The target was a type II toxin-antitoxin system PemK/MazF family toxin.

Target sequence: MLRKTKRKIVLAPFPFDDLSSDKIRPALRLTRIIGTHRQTVLAYITSKVPPSPLTSDLILDSSHPDFALTGLKITSTLRIHLLYTIANDHILRELGELPPAFDAEVDERLRSLFELAS

Starting nanobody, numbered sequentially along the chain: EVQLVESGGGLVQPGGSLRLSCAASGVTSSDTIMGWFRQAPGKGREFVATHDTFRGKTRTNYADSVKGRFTISRDNAGNSVYLQMNSLRAEDTAVYYCLFVYEAGPNSNEYDGYWGQGTQVTVSS

The predicted pose of the binder on its target:
Amino acid sequence: MLRKTKRKIVLAPFPFDDLSSDKIRPALRLTRIIGTHRQTVLAYITSKVPPSPLTSDLILDSSHPDFALTGLKITSTLRIHLLYTIANDHILRELGELPPAFDAEVDERLRSLFELAS
Amino acid sequence: EVQLVESGGGLVQPGGSLRLSCAASGVTSSDTIMGWFRQAPGKGREFVATHDTFRGKTRTNYADSVKGRFTISRDNAGNSVYLQMNSLRAEDTAVYYCLFVYEAGPNSNEYDGYWGQGTQVTVSS
């Protein structure tokens, strides 16, 4: 079976603060380790569920039968438009993985975000 | 309130050793990450090592540049972390920051992270 890069849910510093005051947040790792600086691209995850989700939001509902694979404790929102690059070794913990049932939804939201052909 | 007390920095000759210590107080969570980052002048902060206790399991991770020379360890109570630094090189010169991360609560995805004030390590002949 051939597989895309396994999309892990990880714990990492949020990129717009210096490390002296950082918030630590779950995120979805979208890419393999890239280049000599060993970087990866993450998408932000929040425990807040917006009342009107954006088309780039994906709700990771705690009632989903495979939710436990995520390592998240409560229903969360994957905000696919909030992407950031970090050094892979700044990832503090692997919490879990994106359930396979959500792979196509992530793909479609990424494709739509970047206006790419199907 | 969480407090971090760092110690052990200083001036050392190349090939020498130092041991850094960081103690956290005011936290009772059992699932915690403690670790070290460093920052040299004019550079970004870089990862050094982590010690992660999660669901009763312990994992350590090291930056490639320090692997085999540095050892991270944690006391039995789990609130102090140590970095044994052997075979020190000039490129290890930096301010070393302790990081302590714990879960905000058992039913939350929220994590609180605290950084120490930093301790200077200087490797010079």

All structures and binding outcomes described here were computed, and none was measured by experiment.

The first trial introduced I33→P/D52→G/N107→R into the nanobody, and predicted affinity for the target fell sharply. In the parent sequence, I33 of CDR1 had rested against target L92 and R93, D52 of CDR2 had formed a salt bridge with that arginine, and N107 of CDR3 had only grazed target K73 and I74. The variant could not be placed reliably on the target. Removing an acid and adding a base may have suited these basic residues poorly, and proline may have distorted CDR1, but the effects could not be separated.

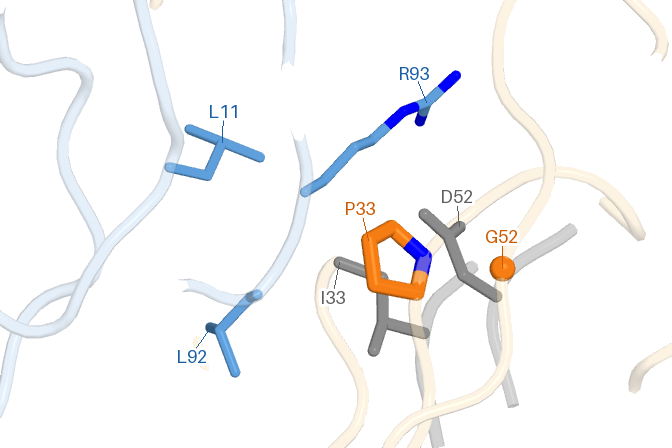
Binder replacements I33→P and D52→G near target L11, L92 and R93, with old side chains in gray, new ones in orange and target residues in blue. The close-ups each come from a single predicted structure, whose polar contacts are dashed; a bond that most other predictions lack is treated as absent in the text.

Compared with the parent sequence, T32→N was predicted to bind about equally well. Threonine and asparagine, both small and polar, made only glancing contact with target R93 from this CDR1 position. Framework residue F37 gained packing against target L92, without evident benefit, and the replacement was not kept.

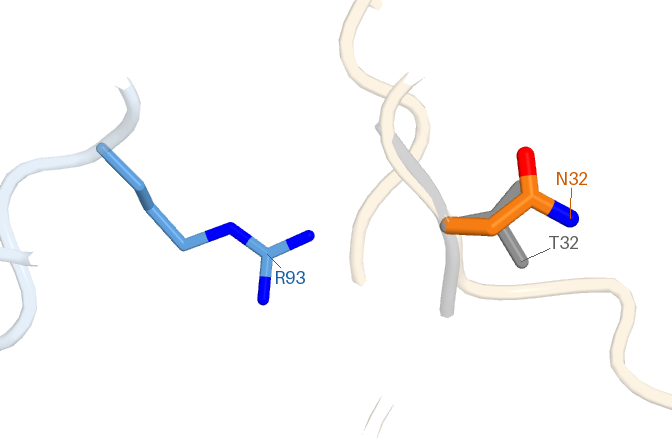
Binder replacement T32→N beside target R93.

Modelled engagement of the target by the F54→P/P106→Y/N107→E variant remained essentially unchanged. In CDR2, proline gave up most of the phenylalanine's contact with target R93. In CDR3, Y106 found no lasting partner, while E107 lay against target K73 without forming a salt bridge. Gains nearby, including a hydrogen bond between the backbones of binder Y111 and target I24, may have offset the loss. The parent sequence was retained.

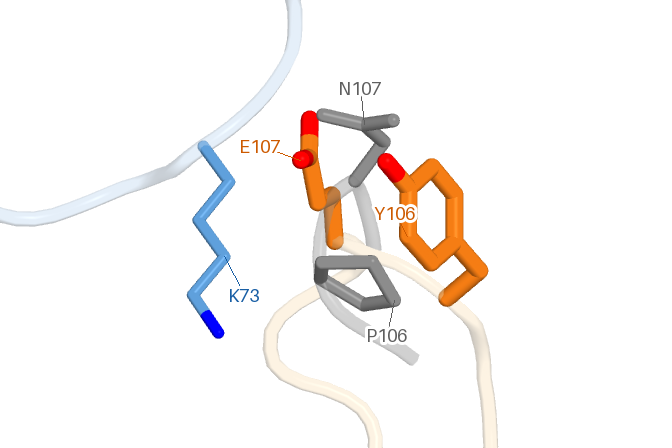
Binder replacements N107→E and P106→Y with target K73.

Variant I33→D/N109→F/G113→K behaved in the predictions as a severely compromised binder and was discarded. No dependable bound arrangement emerged, so only the old contacts offered clues. Aspartate put a charge where I33 had met the hydrophobic target L92. In CDR3, N109 had touched target L72 and hydrogen-bonded to target S76 and the K73 backbone, a polar role that a phenyl ring cannot fill. Lysine added bulk where G113 had skirted target D22 and I24. Any of these could have caused the decline.

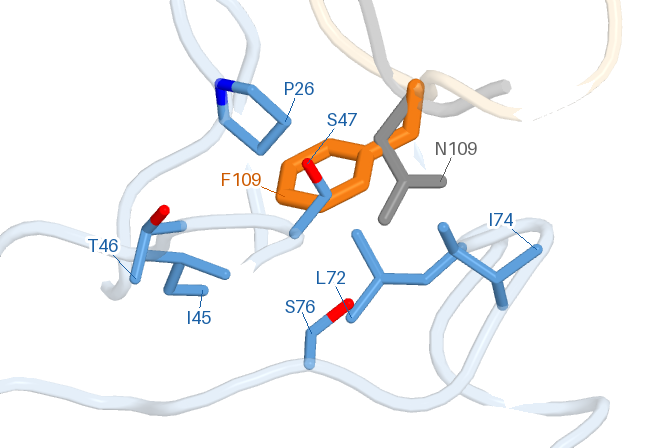
Binder replacement N109→F among target P26, I45, T46, S47, L72, I74 and S76.

In this nanobody, E103→D alone did not appreciably alter predicted binding. The shorter CDR3 acid preserved the salt bridge to target K73, suggesting that charge mattered more than reach. The backbones of binder G105 and S108 also gained hydrogen bonds to that lysine, and binder N109 met target P26, but the parent sequence stood.

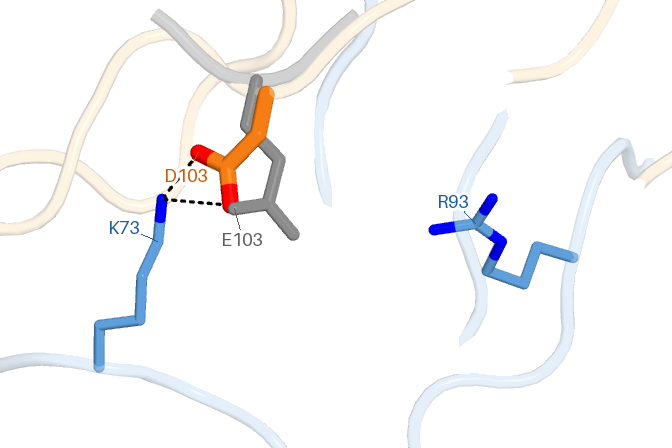
Binder replacement E103→D with target K73 and R93.

The computed interaction between the target and the P106→G/N107→H/S108→D variant was largely unaffected. These CDR3 positions had lain at the fringe of the contact with target K73. H107 stayed marginal, while hydrogen bonds involving backbone atoms linked G106 to target K73 and D108 to target S47. This stretch appeared to accept quite different side chains without profiting from them, and none was carried forward.

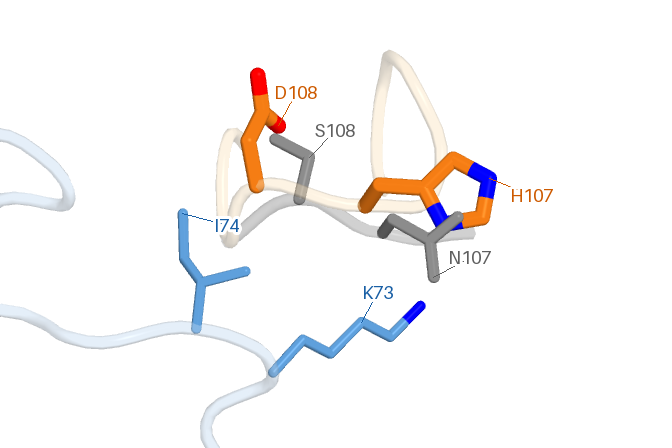
Binder replacements S108→D and N107→H near target K73 and I74.

The next trial introduced D112→P, and predicted affinity improved. Neither residue at this CDR3 position maintained contact with the target, so contacts did not explain the gain. Proline restricts backbone rotation and may have steadied the loop beside binder Y111, which had rested on target L11 and I24 in the starting design. The variant became the parent sequence.

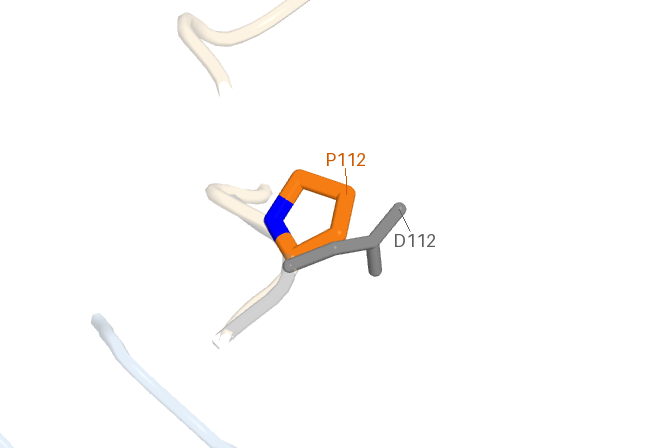
Binder replacement D112→P, with no target residue near enough to be drawn.

Against the new parent sequence, G105→W was predicted to bind about as well. Despite its large ring system, tryptophan only brushed target K73, as glycine had. This CDR3 position probably faced solvent, leaving room for bulk but little to bury it against. Glycine was retained.

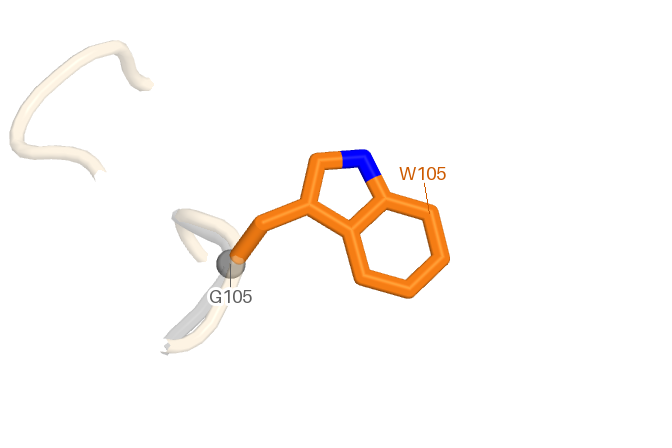
Binder replacement G105→W, with no target residue within drawing range.

Predicted engagement of the target by the V101→I variant waned. Valine in CDR3 had sat against target I24. Isoleucine kept that contact and also reached target L92, while framework F47 gained contact with target H90, but binder Y111 lost its packing on target I24. The extra carbon may have crowded an already fitted hydrophobic patch, although the contacts did not establish this. The replacement was dropped.

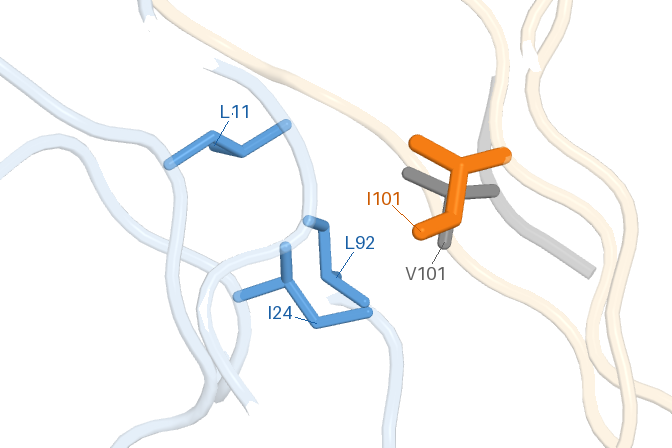
Binder replacement V101→I among target L11, I24 and L92.

Variant N107→G was modelled as roughly equivalent to the parent sequence and was not adopted. With or without a side chain, this position scarcely reached target I74. Binder E103, G105 and S108 gained contacts with target K73, while binder Y111 and W115 lost packing against target I24 and L19, respectively. These shifts may have balanced, and they suggested that losing the Y111 contact need not be costly in itself.

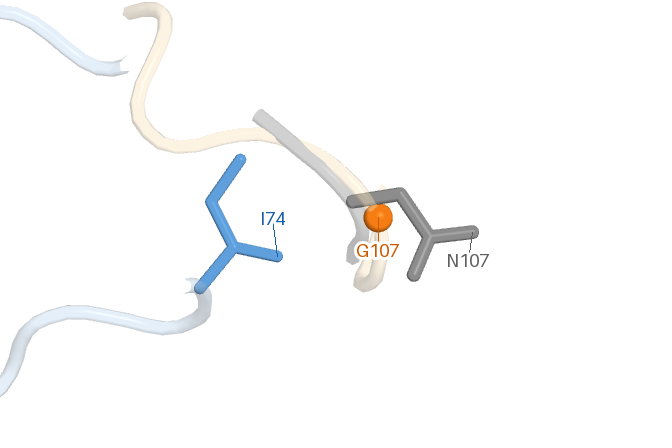
Binder replacement N107→G beside target I74.

In this nanobody, T50→R/D52→N/G113→K reduced predicted binding. Each new side chain found partners: R50 in CDR2 hydrogen-bonded to the target backbone at D89 and I91 and leaned on L92, N52 hydrogen-bonded to target R93 and the L92 backbone, and K113 lay against target D22 and I24. However, the salt bridge from binder D52 to target R93 disappeared, as did that from binder E110 to target R25. Binder R45 and L99 also parted from target L19 and L92, respectively. The new contacts apparently did not repay the lost charge pairing and packing, and the parent sequence was kept.

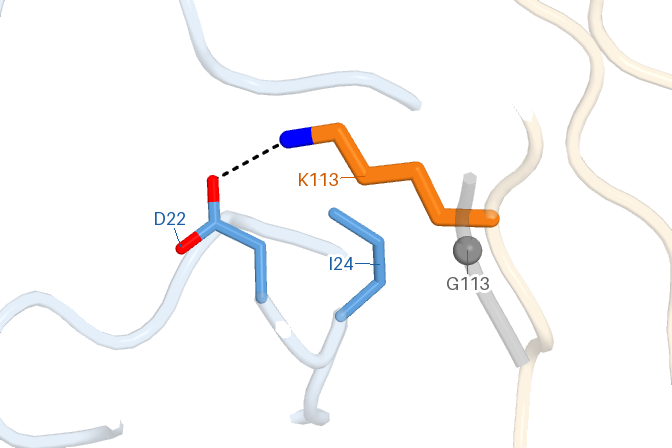
Binder replacement G113→K with target D22 and I24.

The modelled interaction with the target benefited from F54→H/E103→D/E110→D. Histidine preserved the ring packing against target R93 and added a hydrogen bond that phenylalanine could not make, while binder D31 gained a salt bridge to the same arginine. D103 remained paired with target K73, again joined by the backbones of binder G105 and S108. The shorter D110 gave up the salt bridge to target R25, and binder W115 lost packing on target L19. Since E103→D had earlier been neutral, fuller polar contact around target R93 was a plausible source of the gain, though no variant isolated it. All three replacements entered the parent sequence.

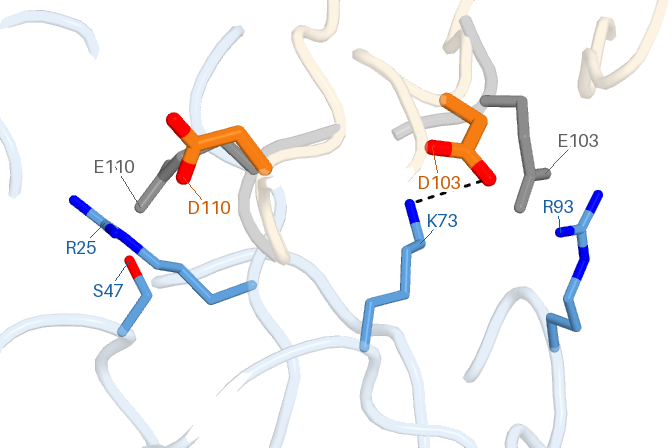
Binder replacements E110→D and E103→D with target R25, S47, K73 and R93.

With D52→Y/P106→D/S108→H, predicted affinity worsened greatly. Tyrosine lay against target R93 but could not pair with its charge, and binder D31 lost its salt bridge there too, although binder D103 acquired one. Binder I33 and F37 lost packing against target L92 and H90, respectively. In CDR3, D106 had no stable partner, and H108 lacked the serine's backbone hydrogen bond to target K73. Disruption around target R93 seemed the likeliest cause, given the earlier tolerance at binder positions 106 and 108. The variant was set aside.

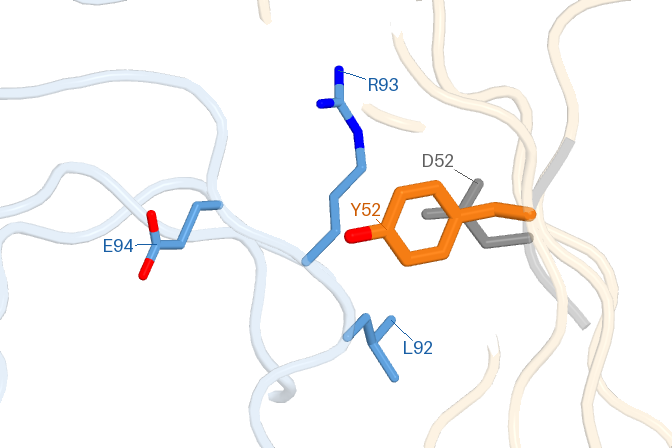
Binder replacement D52→Y beside target L92, R93 and E94.

Relative to the parent sequence, S108→D/P112→G/G113→E was predicted to bind far worse and was not kept. The contacts gave little explanation: D108 retained the backbone hydrogen bond to target K73, G112 had no consistent partner, and E113 gained packing against target K23 and I24. Exchanging proline for flexible glycine may have loosened CDR3, consistent with the earlier benefit of proline. A charged side chain at binder position 113 may also have been unwelcome near target D22 and I24.

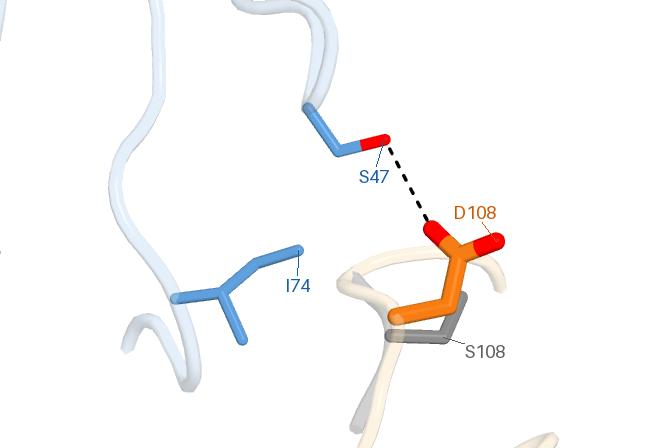
Binder replacement S108→D near target S47 and I74.

Computed engagement of the target by the G105→S variant stayed about level. The hydrogen bond to target K73 came from the backbone at this position, so serine could supply it as readily as glycine. Binder N109 gained a hydrogen bond to target S47 with no clear advantage, and the parent sequence was unchanged.

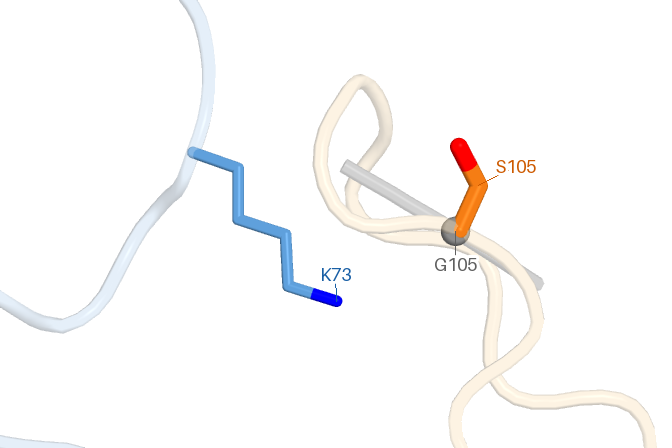
Binder replacement G105→S beside target K73.

The best design overall carried F54→H/E103→D/E110→D/D112→P. It was predicted to bind far better than the starting nanobody, and its interface was modelled with moderate confidence.

Final sequence: EVQLVESGGGLVQPGGSLRLSCAASGVTSSDTIMGWFRQAPGKGREFVATHDTHRGKTRTNYADSVKGRFTISRDNAGNSVYLQMNSLRAEDTAVYYCLFVYDAGPNSNDYPGYWGQGTQVTVSS

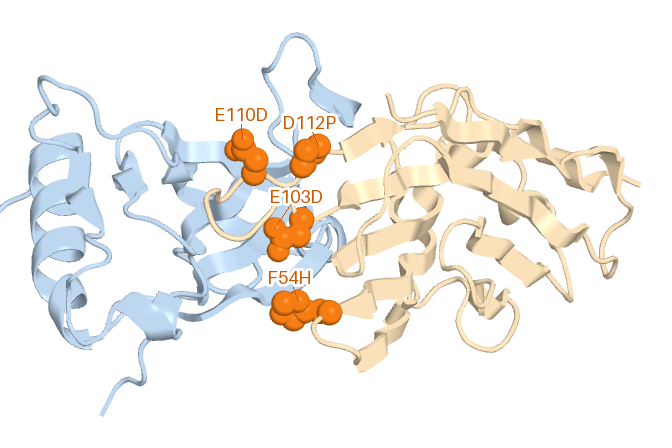
The whole final complex, with the target in pale blue, the binder in pale orange and the side chains that differ from the start as orange spheres.

Taken together, the predictions favored a binder that met target R93 and K73 with acids and hydrogen-bonding groups. Binder D31, D52 and the polar ring of H54 surrounded the arginine, while an acid of either length at 103, aided by the backbone at 105 and 108, held the lysine. The small amide of binder N109 bonded to target S76 and the K73 backbone. Hydrophobic binder residues I33, F37, L99, V101 and Y111 covered target L11, I24, L92 and L95, with valine preferred to isoleucine at 101. Proline was favored at binder position 112 despite having no steady partner, whereas positions 105 to 108 tolerated variety and offered little gain.

The predictions argued against removing the binder's acid at 52, placing proline or a charge at 33, an aromatic ring at 109, glycine at 112, or a long charged side chain at 113, although each of these was tested only alongside other replacements. Added contacts were seldom enough: the modelled target favored matched charges, a hydrophobic patch filled without crowding and, probably, a restrained CDR3.